The target is carbonic anhydrase.

Target sequence: MTTFDTLLERNKDFAAQQSATGGLMPSLSESLPAVRALIIGCADMRVDPAHVLGLKPGEAVVIRNIGGRVTPDTLYEMGLLGRIGQVAESIPGGGGEFHLIVLHHTDCGITRLAGNPDMLTRYFKISVEELPAQAILDPRVAVAADVAVFKATPALPAEWLVSGLVYDVATGLIDVVVPPAPLCPTE

Starting binder sequence: GPTIEQLEKFLKKFIKRYKAVVEYSKNYLEKSKKNGEPEEEAKEHVRVQFEMLLDNYKRKLKRLLAQ

Predicted starting complex, target first:
């Protein structure tokens, strides 16, 4: 049996389990109010947000990219997600508490690009002089910088609770680098 | 339904956030020009920011009117 066949066999078991427990979510509009978080995380296979945070199905929307970074493309995708919710006439979190989480991790694969500034400047859409501010080699500084990008993005809902986390691949533990707080606390 | 004071507070918040998105957009377009981002990509990024703002405040207004 091929790897591909194994994945499809697992999916049949998943579908049976979800059908038996009522876990399927056939309507986006009905599912959006239960969403509690939007998580920006790394594509690294060791740090799937659903796995490392124990997410329940439908609990979060997840965007994964190289490094878990808040780039102009990240913000563009978030705008598309907001538009999807508008068209579906449904509010993520049902108007209640909603978290915007940046999740970085130790030993991130993006560090292997540190010697290639042309790739990084294109990825972040910045000048080479701005690259050190991205803190490629230090996930604690990088996650704080990405949270700061969200705080500087006025199009986002001011009441969202933004936070920055670093997952340690050696221990499995999460460090809270930026505790949750409203994007605009004086609004 | 909402009071006049609630509507006024809503509008003041919206205007403040709108002005902030205008400033963000000016800064973004200036930076993207310096950094060589294609003009059409930069304009699309900005357009989406205004769409996010409007979508957010349409929902808030809808909730305010429904109370």
């Amino acid at each position: 049996m091929t790897t591909f066949d194994t994945l499809l066999e697992r999916n049949k078991d998943f579908a049976a389990q979800q059908s038996a427990t009522g876990g399927l979510m056939p309507s986006l509009s009905e599912s959006l109010p239960a969403v509690r978080a939007l998580i920006i995380g790394c594509a690294d296979m060791r740090v799937d947000p659903a796995h490392v945070l124990g997410l329940k199905p439908g609990e979060a929307v997840v965007i994964r990219n190289i490094g878990g970074r808040v780039t102009p493309d990240t913000l563009y995708e978030m705008g598309l997600l907001g538009r999807i919710g508008q068209v579906a006439e449904s509010i993520p979190g049902g108007g209640g508490e909603f978290h915007l989480i940046v999740l970085h991790h130790t030993d991130c694969g993006i560090t292997r690009l540190a010697g290639n500034p042309d790739m990084l400047t294109r990825y972040f859409k910045i000048s080479v002089e701005e690259l050190p501010a991205q803190a490629i080699l230090d996930p604690r500084v990088a996650v704080a910088a990405d949270v700061a990008v969200f705080k500087a993005t006025p199009a986002l809902p001011a009441e969202w609770l933004v936070s920055g986390l670093v997952y340690d691949v050696a221990t499995g533990l999460i460090d809270v680098v930026v505790p949750p707080a409203p994007l605009c606390p004086t609004e | 339904g909402p009071t006049i004071e609630q509507l006024e507070k809503f509008l003041k918040k919206f205007i403040k956030r709108y002005k902030a998105v205008v400033e963000y957009s000016k800064n973004y377009l200036e930076k993207s020009k310096k950094n060589g981002e294609p003009e059409e990509e930069a304009k699309e990024h900005v357009r989406v920011q205004f769409e996010m703002l409007l979508d957010n405040y349409k929902r808030k207004l809808k909730r305010l009117l429904a109370q």

All structures and binding effects described here are computed, and experiments might show something different.

The first round makes Lys31Leu and Lys60Arg in the binder, which is predicted to leave it binding less tightly. Position 31, in helix 1, only grazes the target's Glu130 with either side chain, and arginine at position 60, in helix 2, keeps lysine's salt bridge to the target's Glu159. These contacts do not explain the loss. The starting design remains the baseline, the best design so far and the one on which the next round builds.

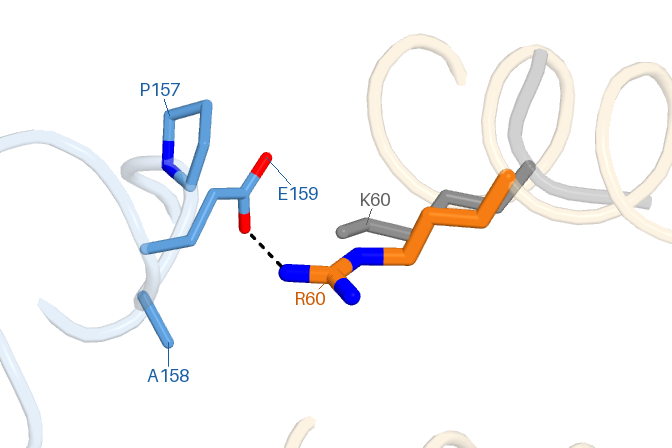
Lys60Arg beside the target's Pro157 and Glu159, with the old side chain gray, the new one orange and target residues blue. In every panel, a dashed line is a polar contact in that particular model; the description keeps to bonds found in a majority of the models.

In round 2, the Lys16Asp and Arg59Leu variant's predicted binding parallels the baseline's. Aspartate in helix 1 gives up lysine's salt bridge to the target's Glu187. Leucine in helix 2 keeps arginine's packing against the target's Gln86 and Ile91 and adds Glu89, which also pairs with the binder's Lys62. Gains and losses may cancel, and neither mutation is kept.

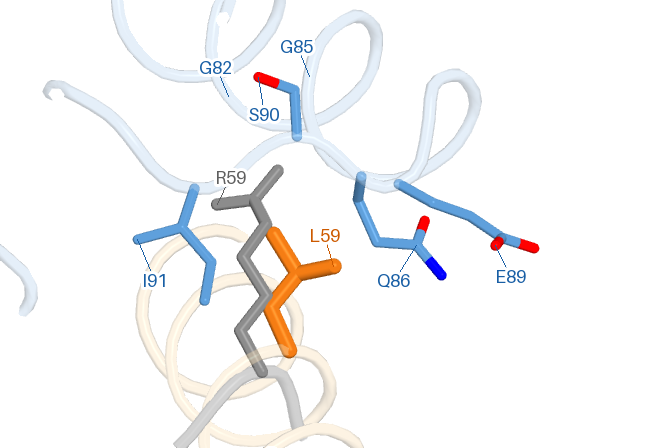
Arg59Leu near the target's Gln86, Glu89 and Ile91.

The round 3 variant, with Tyr24Phe, Glu44Ser and Asp55Val, is expected to bind about as well as the baseline. Phenylalanine in helix 1 still lies against the target's loop at Pro154 and also meets Thr153, suggesting that the ring matters more than the hydroxyl. In helix 2, serine loses a hydrogen bond to the target's Tyr76, and valine loses a salt bridge to its Arg83. Neither polar link appears essential in this combination. The baseline stands.

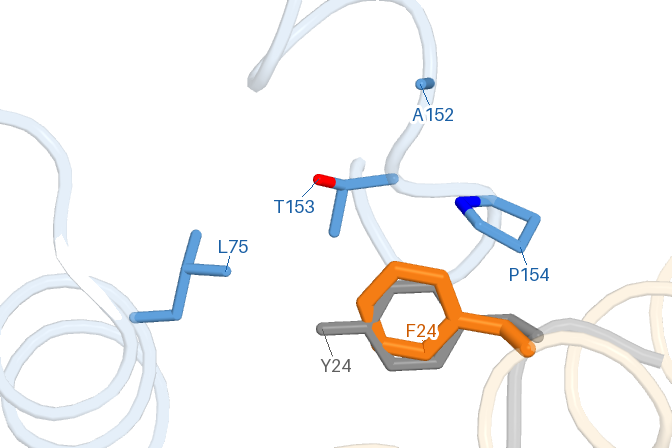
Tyr24Phe beside the target's Thr153 and Pro154.

Round 4 brings Arg17Val, Glu44Gln and Arg59Tyr, which by prediction leave the binder holding just as tightly. The binder's Arg17 hydrogen-bonds to the target's backbone at Pro154 and Leu156, which a valine side chain cannot do. Glutamine rests on the target's Tyr76 without the former hydrogen bond, while tyrosine keeps the target's Ile91 and exchanges Gln86 for Gly95. The lost bonds may be worth little where water competes for them. None of the mutations is retained.

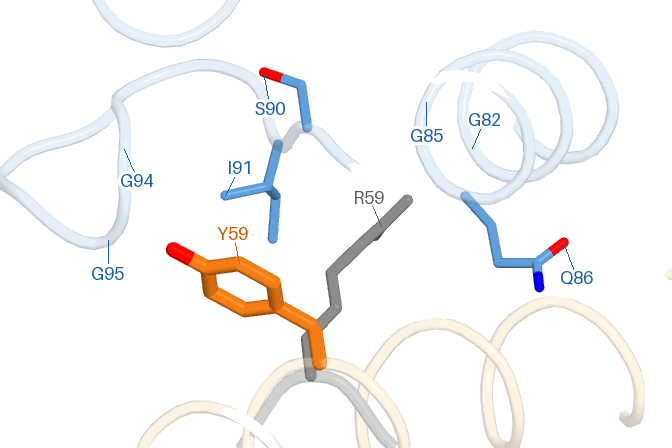
Arg59Tyr among the target's Gln86, Ile91 and Gly95.

In round 5, the Val48Thr and Asp55Ser variant underperforms the baseline in computed binding. The binder's Val48, in helix 2, sits against a target helix at Tyr76 and Gly79, whereas threonine keeps only Tyr76. Serine loses the salt bridge to the target's Arg83 and scarcely reaches Gln86. A hydroxyl may be poorly suited to the shallow surface over a glycine, but either mutation could be responsible, and both are dropped.

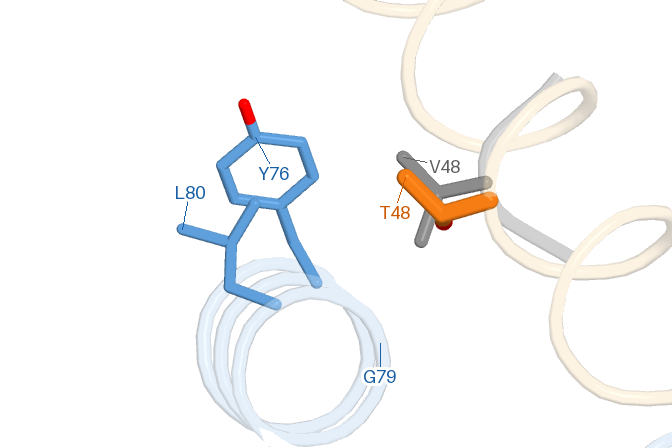
Val48Thr facing the target's Tyr76, Gly79 and Leu80.

The round 6 variant, with Lys43Glu and His45Tyr, is predicted to bind better. Both positions lie in helix 2, but position 43 has no lasting contact with the target before or after. Tyrosine meets the same target residues as histidine, Pro72 and Leu75, and its larger ring plausibly covers this nonpolar patch more fully. An indirect effect of the charge reversal cannot be excluded. Both mutations enter the baseline.

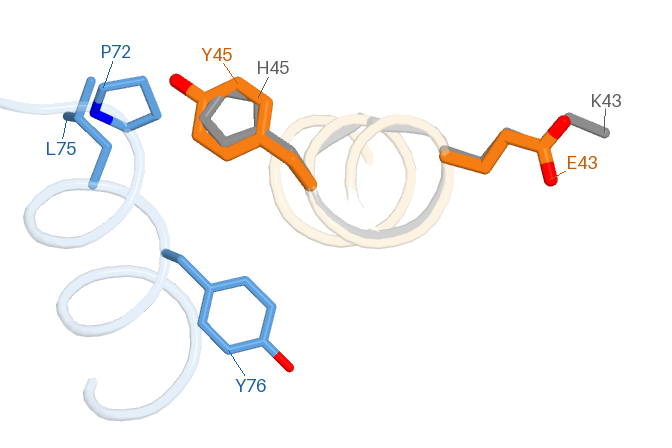
His45Tyr and Lys43Glu, shown with the target's Pro72, Leu75 and Tyr76.

Round 7 introduces Lys58His and Arg63Leu, and the binder is expected to hold the target just as tightly. Histidine forms a hydrogen bond with the target's Gln86, which lysine only brushes, while leucine loses arginine's faint contact with the target's Ile91 and Gly95. This end of helix 2 seems to be a tolerant edge of the interface. The baseline is unchanged.

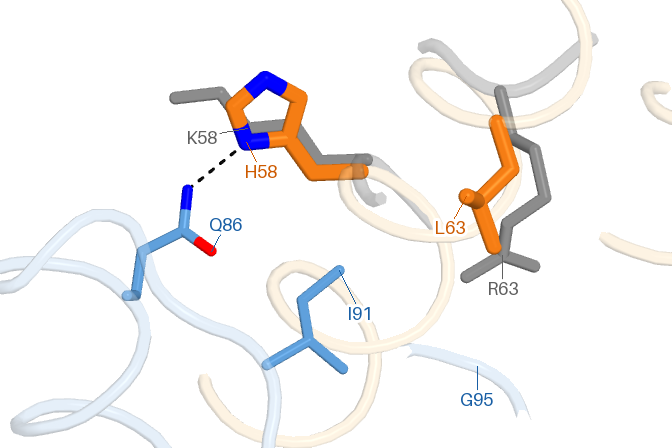
Lys58His and Arg63Leu with the target's Gln86, Ile91 and Gly95.

In round 8, the modelled binding of the Glu39Lys and Asn56Asp variant matches the baseline's. Position 39, early in helix 2, does not engage the target in either form. Aspartate keeps asparagine's packing against the target's Pro157 but brings a negative charge near Glu159. Any repulsion seems small or compensated, perhaps by the binder's nearby Lys60. The pair is not carried forward.

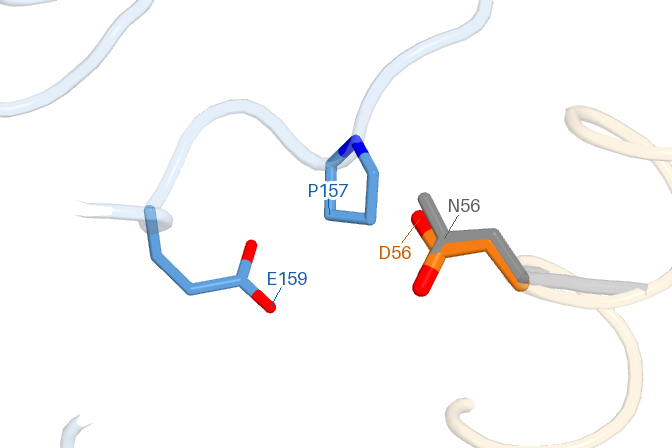
Asn56Asp near the target's Pro157 and Glu159.

With Glu51Leu and Asp55Glu, the round 9 variant is computed to bind about as well as the baseline. Both original acids, a turn apart on helix 2, form salt bridges with the target's Arg83. Leucine withdraws from the target, while the longer glutamate at position 55 keeps its bridge and also lies along the arginine. A single acidic partner may therefore suffice. Neither mutation is adopted.

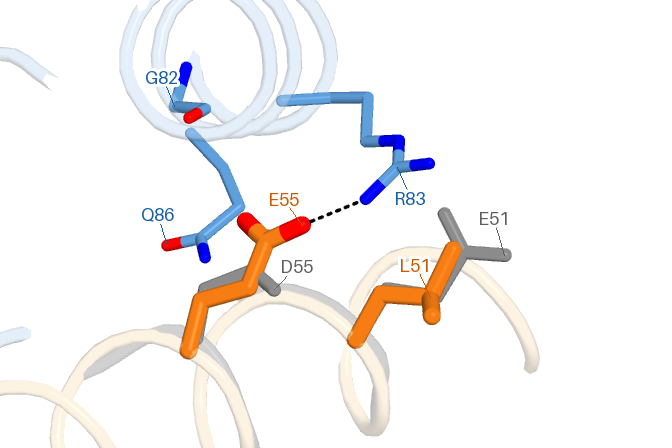
Asp55Glu and Glu51Leu around the target's Arg83 and Gln86.

Round 10 combines Gln49Met and Asp55Ile, which are predicted to leave the binder gripping more tightly. Glutamine at position 49 of helix 2 only skims the target's Leu75, Thr153 and Ala155, whereas methionine settles against Leu75 and Ala155. Isoleucine stays against the target's Gln86 and gives up the bridge to Arg83, which still has the binder's Glu51 as a partner. Nonpolar side chains cost less to remove from water, which may explain the gain, although their separate shares are unknown. Both join the baseline.

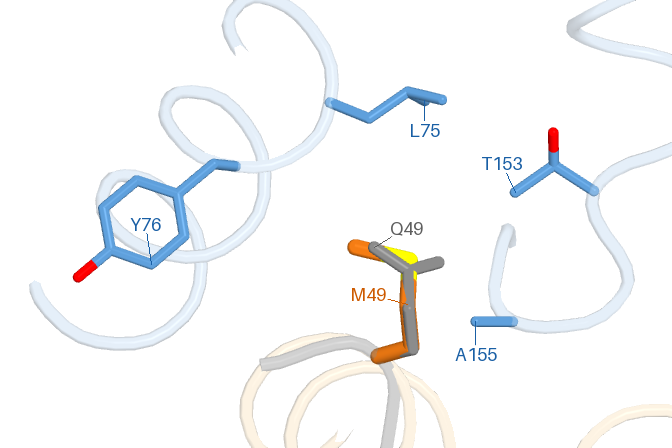
Gln49Met near the target's Leu75, Thr153 and Ala155.

In round 11, the Met49Phe, Ile55Leu and Arg59Ala variant falls short of the baseline in predicted binding. Phenylalanine makes only glancing contact with the target's Leu75 and Ala155, and the binder's Tyr45 and Met52 lose their packing on those residues, respectively. A rigid ring may disturb neighbours that flexible methionine accommodates. Leucine keeps the target's Gln86 and adds Gly82, but alanine hardly reaches the target's Ile91, another possible cost. All three are discarded.

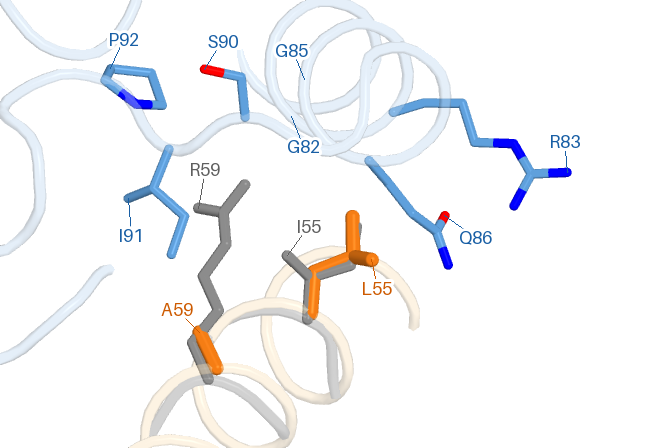
Ile55Leu and Arg59Ala with the target's Gly82, Gln86 and Ile91.

The round 12 variant, carrying Lys31Arg, Tyr45Val and Val48Thr, is expected to bind far worse. Valine at position 45 loses the target's Leu75 and retains only a trace of contact with Pro72. Arginine keeps the salt bridge to the target's Glu130 but not the packing on Ile126, and threonine this time holds both Tyr76 and Gly79 of the target. Removal of the ring is the likeliest cause, although Val48Thr also appears in the unfavorable round 5. The baseline stays.

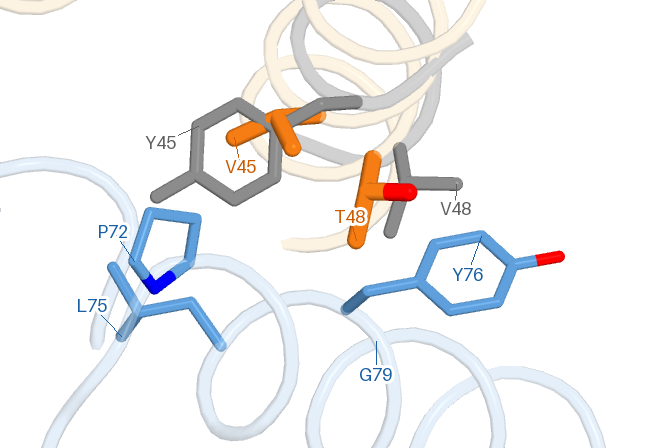
Val48Thr and Tyr45Val facing the target's Pro72, Leu75, Tyr76 and Gly79.

Round 13 places Val21Phe and Tyr28Met in helix 1, leaving the binder with much weaker predicted binding. Valine fits against the target's Pro154 and Ala155, while the bulkier phenylalanine keeps only Ala155. Methionine loses tyrosine's contact with the target's Pro72. New contacts elsewhere, including the binder's Leu53 with the target's Ala155, do not compensate. Crowding at position 21, lost packing at position 28, or both may be responsible, and the variant is set aside.

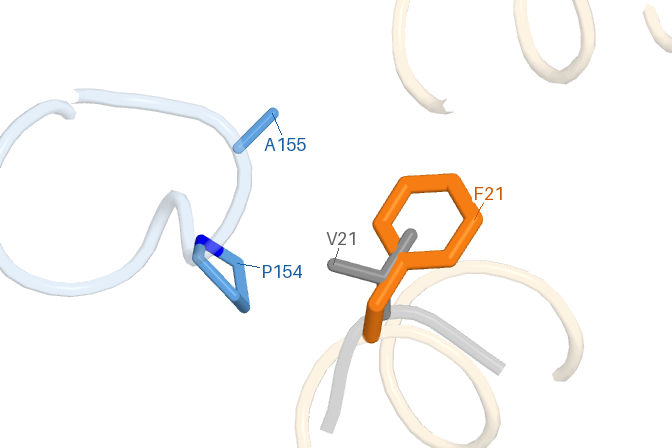
Val21Phe beside the target's Pro154 and Ala155.

In round 14, the Lys13Ser, Tyr45Phe and Met49Gln variant's computed binding is level with the baseline's. Serine in helix 1 largely lets go of the target's Glu187. Phenylalanine covers the target's Pro72 and Leu75 as tyrosine does, so the hydroxyl seems dispensable. Restoring glutamine loosens contact with the target's Leu75 and Ala155 at no evident cost. This hints that Ile55 matters to the gain in round 10, though the accompanying mutations could mask a loss. The baseline is retained.

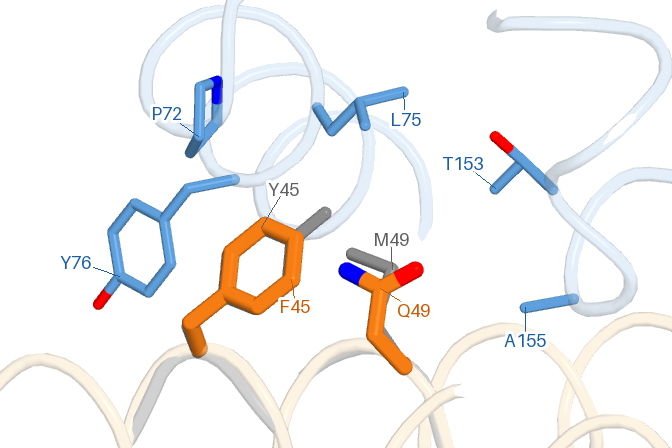
Tyr45Phe and Met49Gln with the target's Pro72, Leu75 and Ala155.

The round 15 variant, with Tyr28Trp and Met52Asn, is predicted to bind far worse. In the baseline, the binder's Tyr28 rests on the target's Pro72, and Met52, in the middle of helix 2, spans the target's Gly79, Ala155 and Leu156. The variant cannot be placed reliably on the target, so its contacts are unknown. A short polar amide would plausibly suit this nonpolar centre poorly, and tryptophan may be too large for its site. Neither is kept.

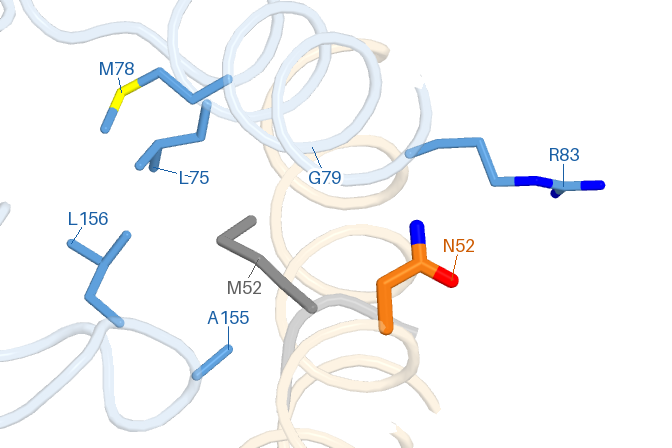
Met52Asn, with the variant laid onto the earlier design's pose, near the target's Gly79, Ala155 and Leu156.

Round 16 makes Phe50Lys, Glu51Asp and Asn56Asp in helix 2, and the binder is expected to hold the target more tightly. Position 50 has no persistent target contact in either form, Asp51 preserves the salt bridge to the target's Arg83, and Asp56 again lies on the target's Pro157 near Glu159. Elsewhere, the binder's Ile55 gains packing against Arg83, and its Arg59 gains a hydrogen bond to the target's backbone at Ser90. The shorter acid at position 51 may allow a closer fit, but no mutation is tested alone, and Asn56Asp is also part of the neutral round 8. All three pass into the baseline.

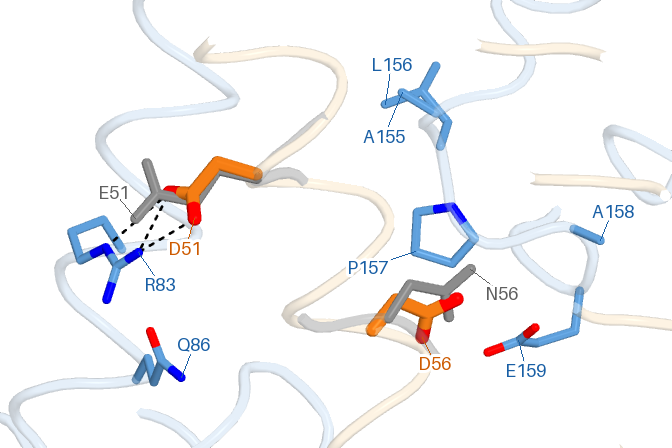
Asn56Asp and Glu51Asp with the target's Arg83, Pro157 and Glu159.

In round 17, the Leu54Ala, Tyr57Met and Leu61Phe variant's predicted binding parallels the baseline's. None of these helix 2 positions engages the target before or after. Other contacts shift, with the binder's Met52 exchanging the target's Ala155 for Gly79, to no apparent net effect. The mutations are not taken up.

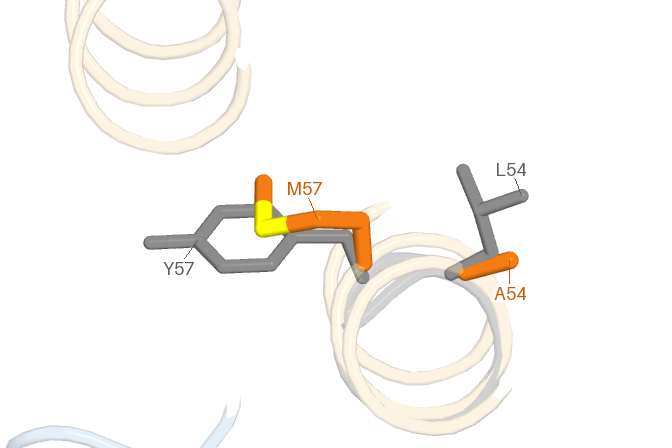
Leu54Ala and Tyr57Met, with no target residue close enough to be drawn.

The best design overall is that of round 16. It carries Lys43Glu, His45Tyr, Gln49Met, Phe50Lys, Glu51Asp, Asp55Ile and Asn56Asp, has a confidently modelled interface, and is predicted to bind far better than the starting design.

Final binder sequence: GPTIEQLEKFLKKFIKRYKAVVEYSKNYLEKSKKNGEPEEEAEEYVRVMKDMLLIDYKRKLKRLLAQ

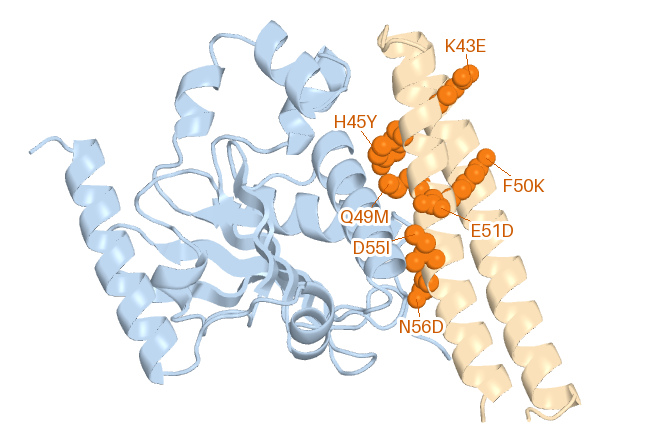
The final complex, with the target pale blue, the binder pale orange and the side chains that differ from the start as orange spheres.

The predictions favor a binder that lays well-fitted nonpolar side chains across two parts of the target, the helix from Pro72 to Gly79 and the loop from Pro154 to Pro157. On the binder's helix 2, this means tyrosine or phenylalanine at position 45, valine at 48 and methionine at 52, with methionine at 49 fitting well but apparently replaceable by glutamine. On helix 1, it means compact valine at 21, an aromatic ring at 24 and tyrosine at 28. Beside this core, the favored arrangement is isoleucine at 55 against the target's Arg83 and Gln86, with aspartate at 51 to pair with the arginine.

The binder's Arg17 and Arg59 bond to the target's backbone, and its Lys31, Glu37 and Lys60 pair with the target's Glu130, Lys125 and Glu159, respectively. Several polar contacts at the rim can nevertheless be traded with little predicted effect. The changes to avoid lie mainly in the core: a small side chain at binder position 45, polar ones at 48 or 52, bulky rings at 21 or 49, and methionine or tryptophan at 28. Each of these is inferred from mutations made in combination, so the overall pattern is better supported than any single rule.